# A minibinder against an Acinetobacter alpha/beta hydrolase-fold protein

Target sequence: MPFATAFRSLDYTPADLLTGKPAQDPRNPERMSGGSADFRNVILKDIAPWVEQNVKLDAQKRALWGHSYGGLFVLDSLLDGRYFRHFFAASPSLSWADERMMQKIRAVKLVKEPQKHLWLMEGDLLTHTGTQQSANFDANGINKNREILSIFDQQGIESKFLIYPNLKHGEVFKASLLDVLLNKLY

Starting binder, 70 residues: MALVYLKLDPESILKVLGYSSEEIERISEKAAGKDKVVLPNLKNLDLKVFVRRRGNRIEIVVVAPEKKKS

The site on this Acinetobacter alpha/beta hydrolase-fold protein was largely hydrophobic. It included an N-terminal segment (Phe3, Phe7, Tyr12), a helix bearing Asp46 and Trp50, a strand around Trp65, and a C-terminal helix (Phe173, Leu177).

All structures and binding effects described here were computed, not measured. Each candidate was made from, and compared with, the best design so far, called the reference.

## The target's helices and N-terminus

The first candidate combined L45V and E59L. Binder Leu45 had rested on target Leu182, and Glu59 on target Ile47. Relative to the reference, the pair seemed to leave predicted complex formation unaffected, and it was not kept. Val45 had no stable partner, while Leu59 met target Phe39, so a loss and a gain may have cancelled.

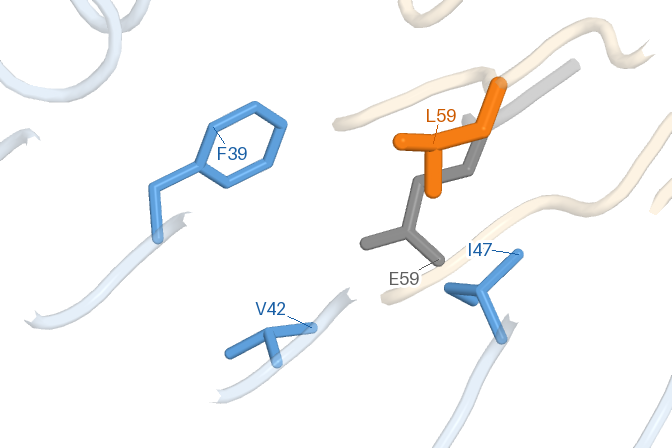
E59L near target Phe39, Val42 and Ile47, with the old side chain gray, the new one orange and target residues blue. Dashes in these pictures mark polar contacts in a single prediction; the text counts only contacts that most of the models share.

I24L changed a residue in the binder's second helix that lay against target Phe3. Predicted binding held, and Ile24 stayed. Leucine only grazed the ring, suggesting that a close fit here mattered little.

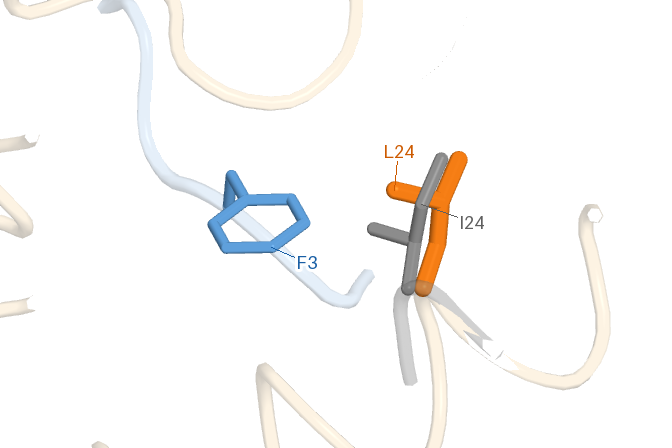
I24L beside target Phe3.

## Around target Tyr12 and the neighboring strand

K7I replaced a lysine in the binder's first strand that scarcely reached target Tyr12. As a result, predicted affinity was gained, and this candidate became the reference. Ile7 packed against target Ile43, although binder Leu8 lost its backbone hydrogen bond to Tyr12. A nonpolar, strand-favoring side chain probably suited these hydrophobic surroundings better than a charge.

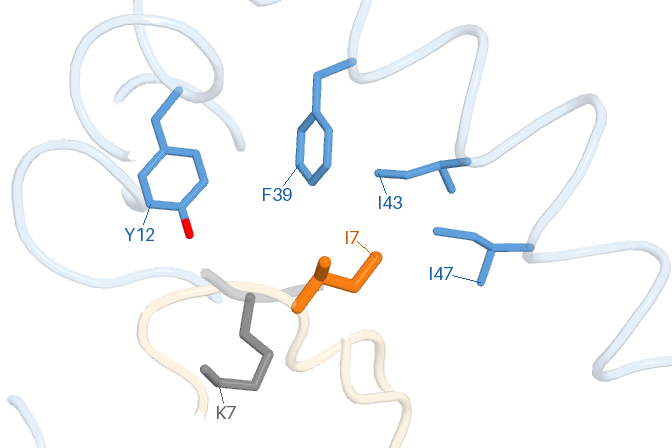
K7I among target Tyr12, Phe39, Ile43 and Ile47.

D9Y and K67L altered two binder loops. Asp9 had formed a salt bridge with target Arg8, touched Phe173 and made a backbone hydrogen bond to Tyr12; Lys67 had touched target Lys184. Under these mutations, modelled binding was unaffected, and neither was retained. Tyr9 added hydrogen bonds to the target backbone at His67, Tyr69 and Gly70, while Leu67 met target Leu182 and Asn183. The new contacts may only have offset the missing salt bridge.

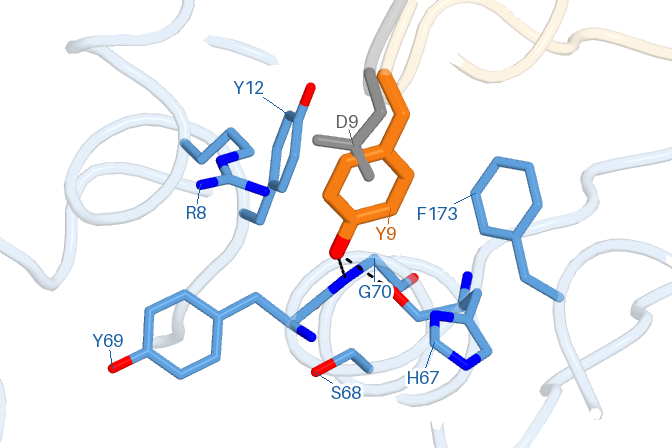
D9Y with target Arg8, Tyr12, His67 through Gly70, and Phe173.

Y5A removed a first-strand ring that touched target Ala48, Tyr83 and Phe84 and hydrogen-bonded to Tyr83. The variant showed essentially unchanged predicted binding, so the reference stood. Ala5 merely brushed target Ala63, the tyrosine's former backbone partner. Despite its contacts, the ring apparently brought little net benefit.

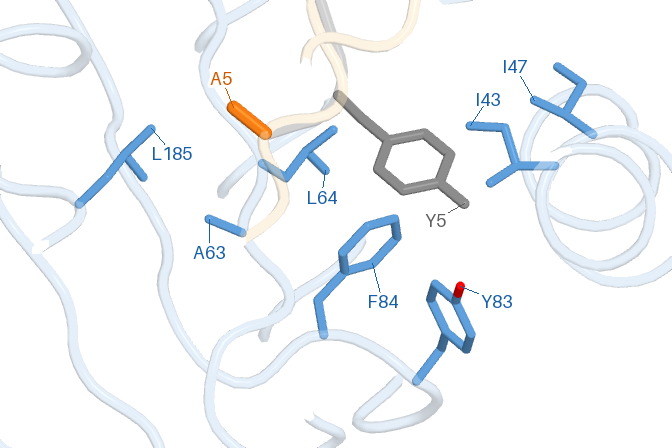
Y5A near target Ala63, Leu64, Tyr83 and Phe84.

## Contacts from the rest of the binder's sheet

L47D and R57E came together. Binder Leu47, in a loop, had grazed target Leu181, while Arg57, in the fourth strand, had lain on target Phe7 and formed a salt bridge with Asp11. Relative to the reference, the pair seemed to disfavor modelled complex formation and was dropped. Asp47 found a salt bridge with target Lys184, but Glu57 put a negative charge near Asp11. That repulsion is a plausible cause, though neither mutation was tested alone.

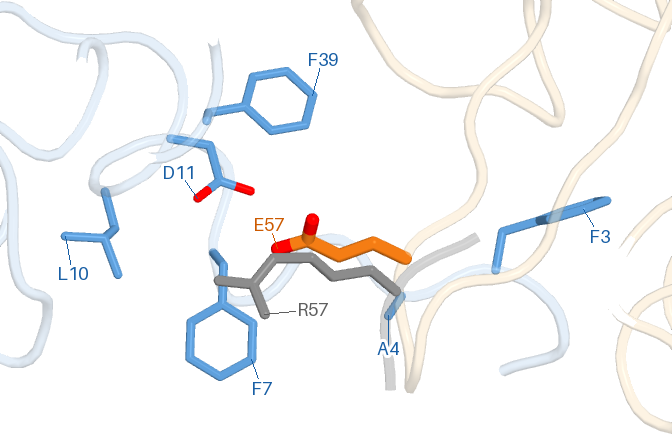
R57E near target Phe7 and Asp11.

K48R changed a third-strand lysine that made only faint contact with target Val55. Predicted binding improved, and the mutation was carried forward. Arg48 settled against Val55. Since the charge was conserved, arginine's longer reach and broader end probably explained the gain.

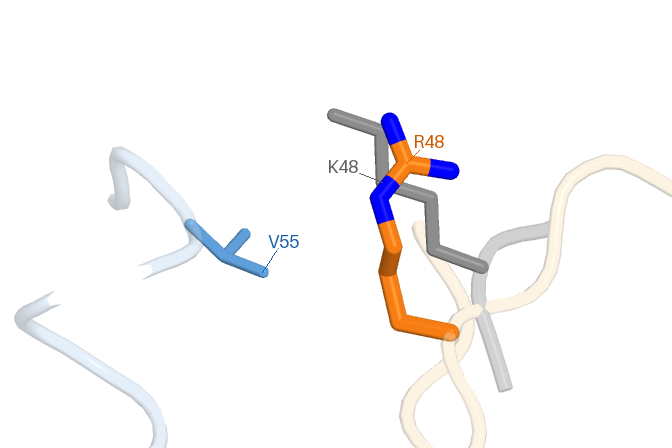
K48R beside target Val55.

I58A shortened a fourth-strand residue that sat against target Phe3. As a result, a great deal of predicted affinity was lost, and Ile58 stayed. Ala58 still touched Phe3, but binder Leu6, Ile7 and Leu8 lost contact with target Leu181, Ile43 and Phe73, respectively. The isoleucine's bulk may have supported the binder's fold or its seating across the site.

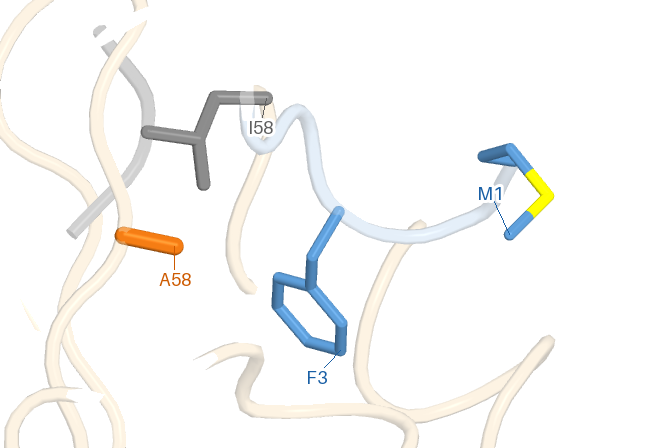
I58A with target Met1 and Phe3.

K36V replaced a second-strand lysine that lay on target Trp50. Under this mutation, computed binding was worse, and the lysine was retained. Val36 hardly reached the ring, and binder Arg48 lost its contact with target Val55. Valine was probably too short to cover the tryptophan as lysine's long chain had.

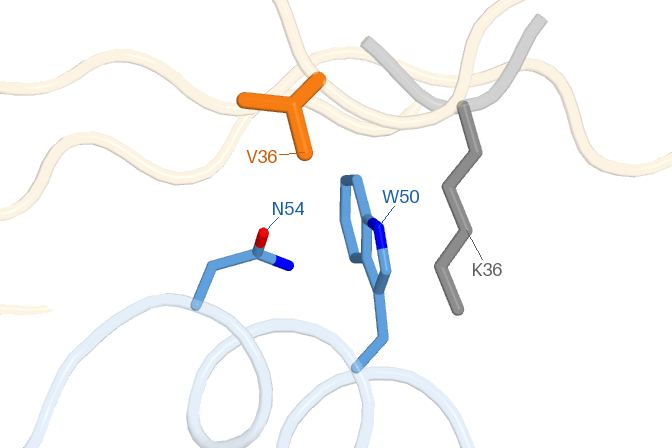
K36V near target Trp50 and Asn54, with the old binder laid onto the new pose.

## The strand pairing and its flanks

Y5A returned, now with L8S. Binder Tyr5 had touched target Val51, Tyr83 and Phe84 and paired with the Ala63 backbone; Leu8, in the following loop, had touched target Tyr12, Leu64, Gly70 and Phe73. The variant showed improved predicted binding and became the reference.

Ala5 made backbone hydrogen bonds with both target Ala63 and Trp65. Ser8 made a backbone hydrogen bond to target Tyr12 and touched Trp65 and Phe173, while binder Ile7 gained contact with Tyr12 and Leu64. Smaller side chains may have let the two strands pair more closely. Y5A alone had been neutral in an earlier reference, so the gain could have come from L8S or from the combination.

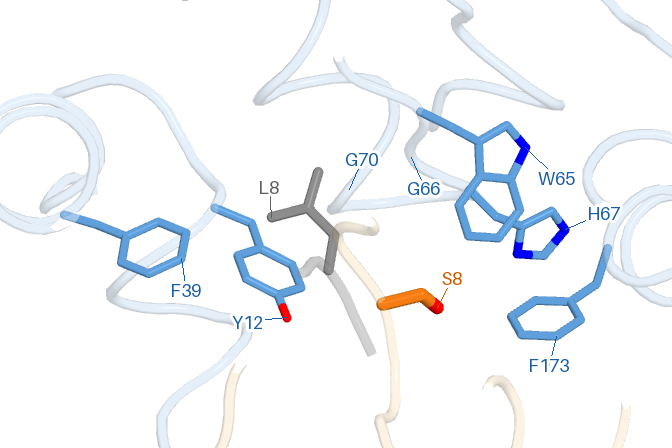
L8S among target Tyr12, Trp65, Gly70 and Phe173.

A2S and S28L changed two peripheral binder residues: Ala2 had skimmed target Leu57 and Lys61, and Ser28 target Met1 and Phe3. Relative to the reference, they seemed to leave predicted complex formation unaffected and were set aside. Both replacements also touched the target only lightly, which probably made their polarity unimportant.

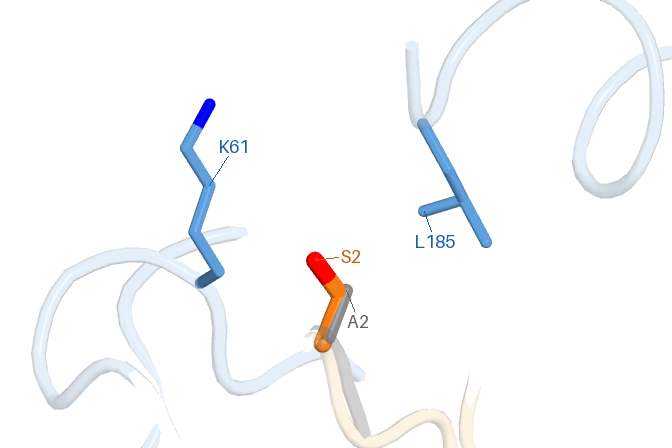
A2S near target Lys61 and Leu185.

## Target Val55, Leu57 and Phe3

V63I enlarged a fourth-strand valine that nestled against target Val55 and Leu57. Predicted binding worsened sharply, and Val63 stayed. Ile63 touched target Val51 and Val55 but no longer Leu57. The extra carbon may have disturbed a snug fit, although this modest shift does not fully explain so large a loss.

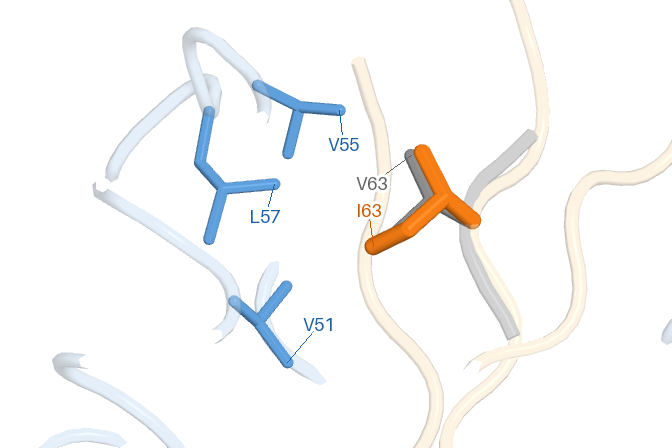
V63I among target Val51, Val55 and Leu57.

E11M replaced a glutamate in the binder's first helix that leaned on target Phe3. Predicted affinity was neither gained nor lost, and the reference stood. Met11 leaned on the same ring, suggesting that glutamate's nonpolar stem already served the purpose.

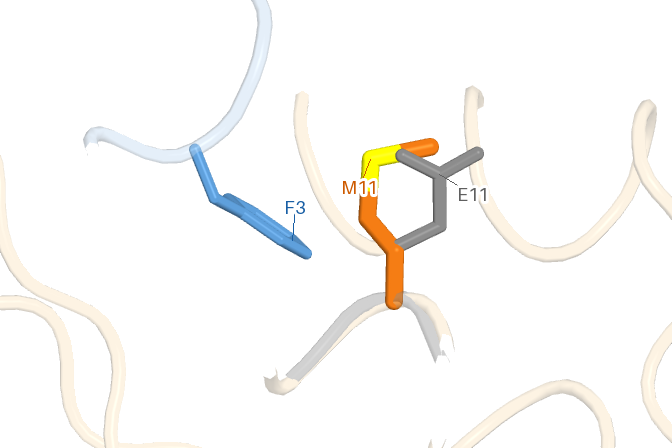
E11M beside target Phe3.

## Around target Trp65 and the C-terminus

L6F was paired with V37Y. Binder Leu6, in the first strand, had packed against target Trp65 and Leu177; Val37, in the second, had just reached target Trp50. Under the pair, modelled binding was worse, and both were discarded. Phe6 added target Leu181 and Tyr37 remained marginal, while binder Ile13, Leu45 and Arg52 lost contact with target Trp65, Leu182 and Trp50, respectively. Either larger ring could have displaced its neighbors.

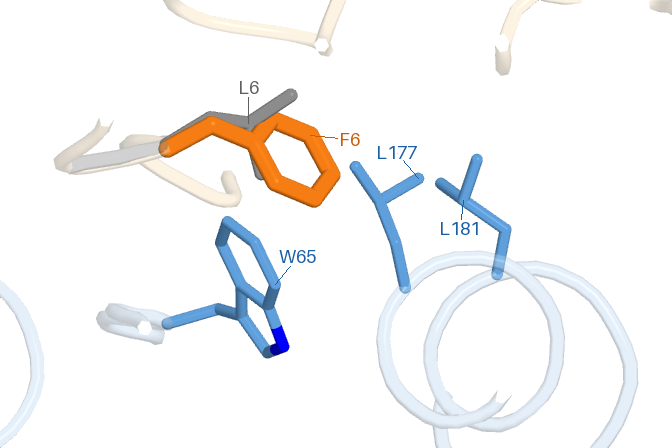
L6F with target Trp65, Leu177 and Leu181.

I7V trimmed the binder isoleucine that by now touched target Tyr12, Phe39, Leu64, Gly70 and Phe73. The variant showed about the same predicted binding, and Ile7 remained. Val7 kept Tyr12, Phe73 and the backbone hydrogen bond with target Trp65. A smaller branched hydrophobic residue apparently sufficed.

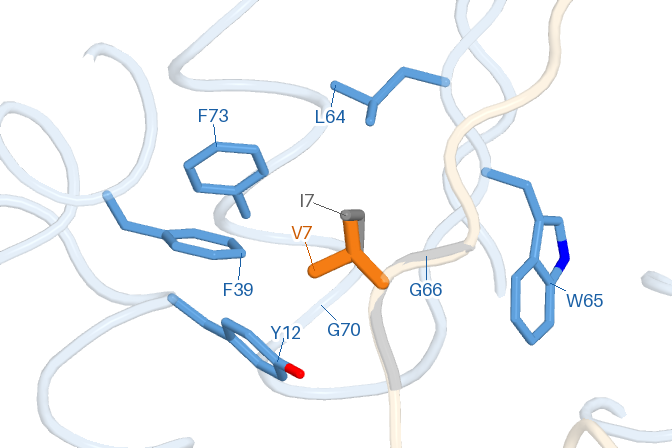
I7V among target Tyr12, Phe39, Leu64, Trp65 and Phe73.

A64T changed a fourth-strand alanine in glancing contact with target Leu185. Relative to the reference, it seemed to leave computed complex formation unaffected and was not adopted. Thr64 made no lasting contact, so this position probably contributed little to the interface.

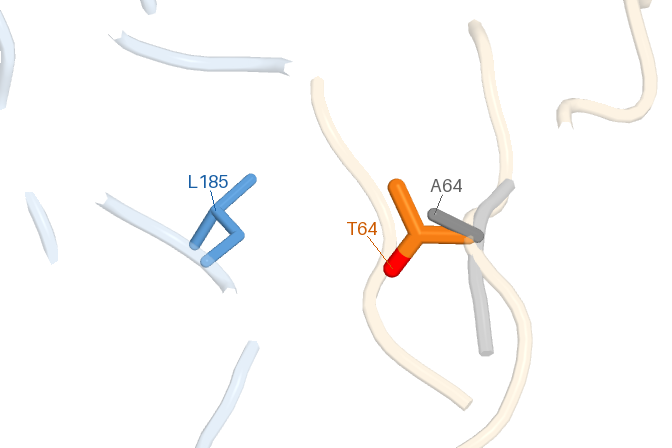
A64T near target Leu185.

## The whole interface

The best design carried Y5A, K7I, L8S and K48R. It was predicted to bind far better than the starting binder, with a confidently modelled interface.

Final binder: MALVALISDPESILKVLGYSSEEIERISEKAAGKDKVVLPNLKNLDLRVFVRRRGNRIEIVVVAPEKKKS

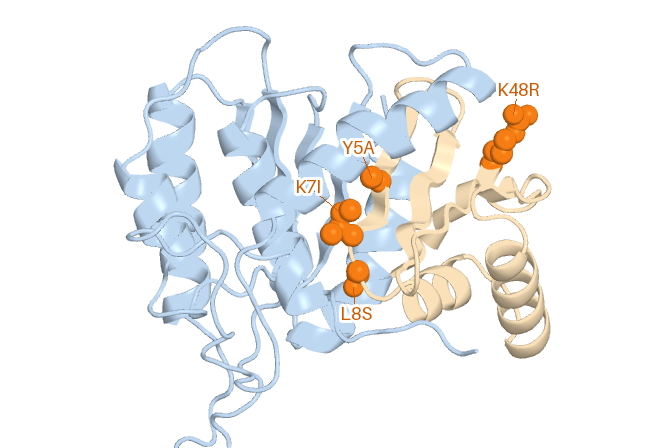
The final complex, with the target pale blue, the binder pale orange and side chains that differ from the start as orange spheres.

The predictions favored a binder whose first strand paired with the target backbone at Lys61, Ala63 and Trp65. Along that stretch, they preferred a branched hydrophobic residue at binder position 7 (isoleucine, with valine about equal), flanked by small residues at positions 5 and 8 together. Binder Leu6, Ile13 and Val16 covered the hydrophobic surface from target Trp65 to the C-terminal helix.

Elsewhere in the binder, the predictions favored long side chains at Lys36 and Arg48 to reach target Trp50 and Val55, hydrophobic bulk at Ile58 against target Phe3, and compact Val63 against target Val55 and Leu57. Binder Arg52 and Arg57 supplied positive partners for target Asp46 and Asp11.

They argued most strongly against shrinking Ile58 to alanine or enlarging Val63 to isoleucine. They also disfavored valine at position 36 and, each tested only as a pair, acidic residues at 47 and 57 and aromatic rings at 6 and 37. The mutations tried at binder positions 2, 11, 24, 28 and 64 made little predicted difference.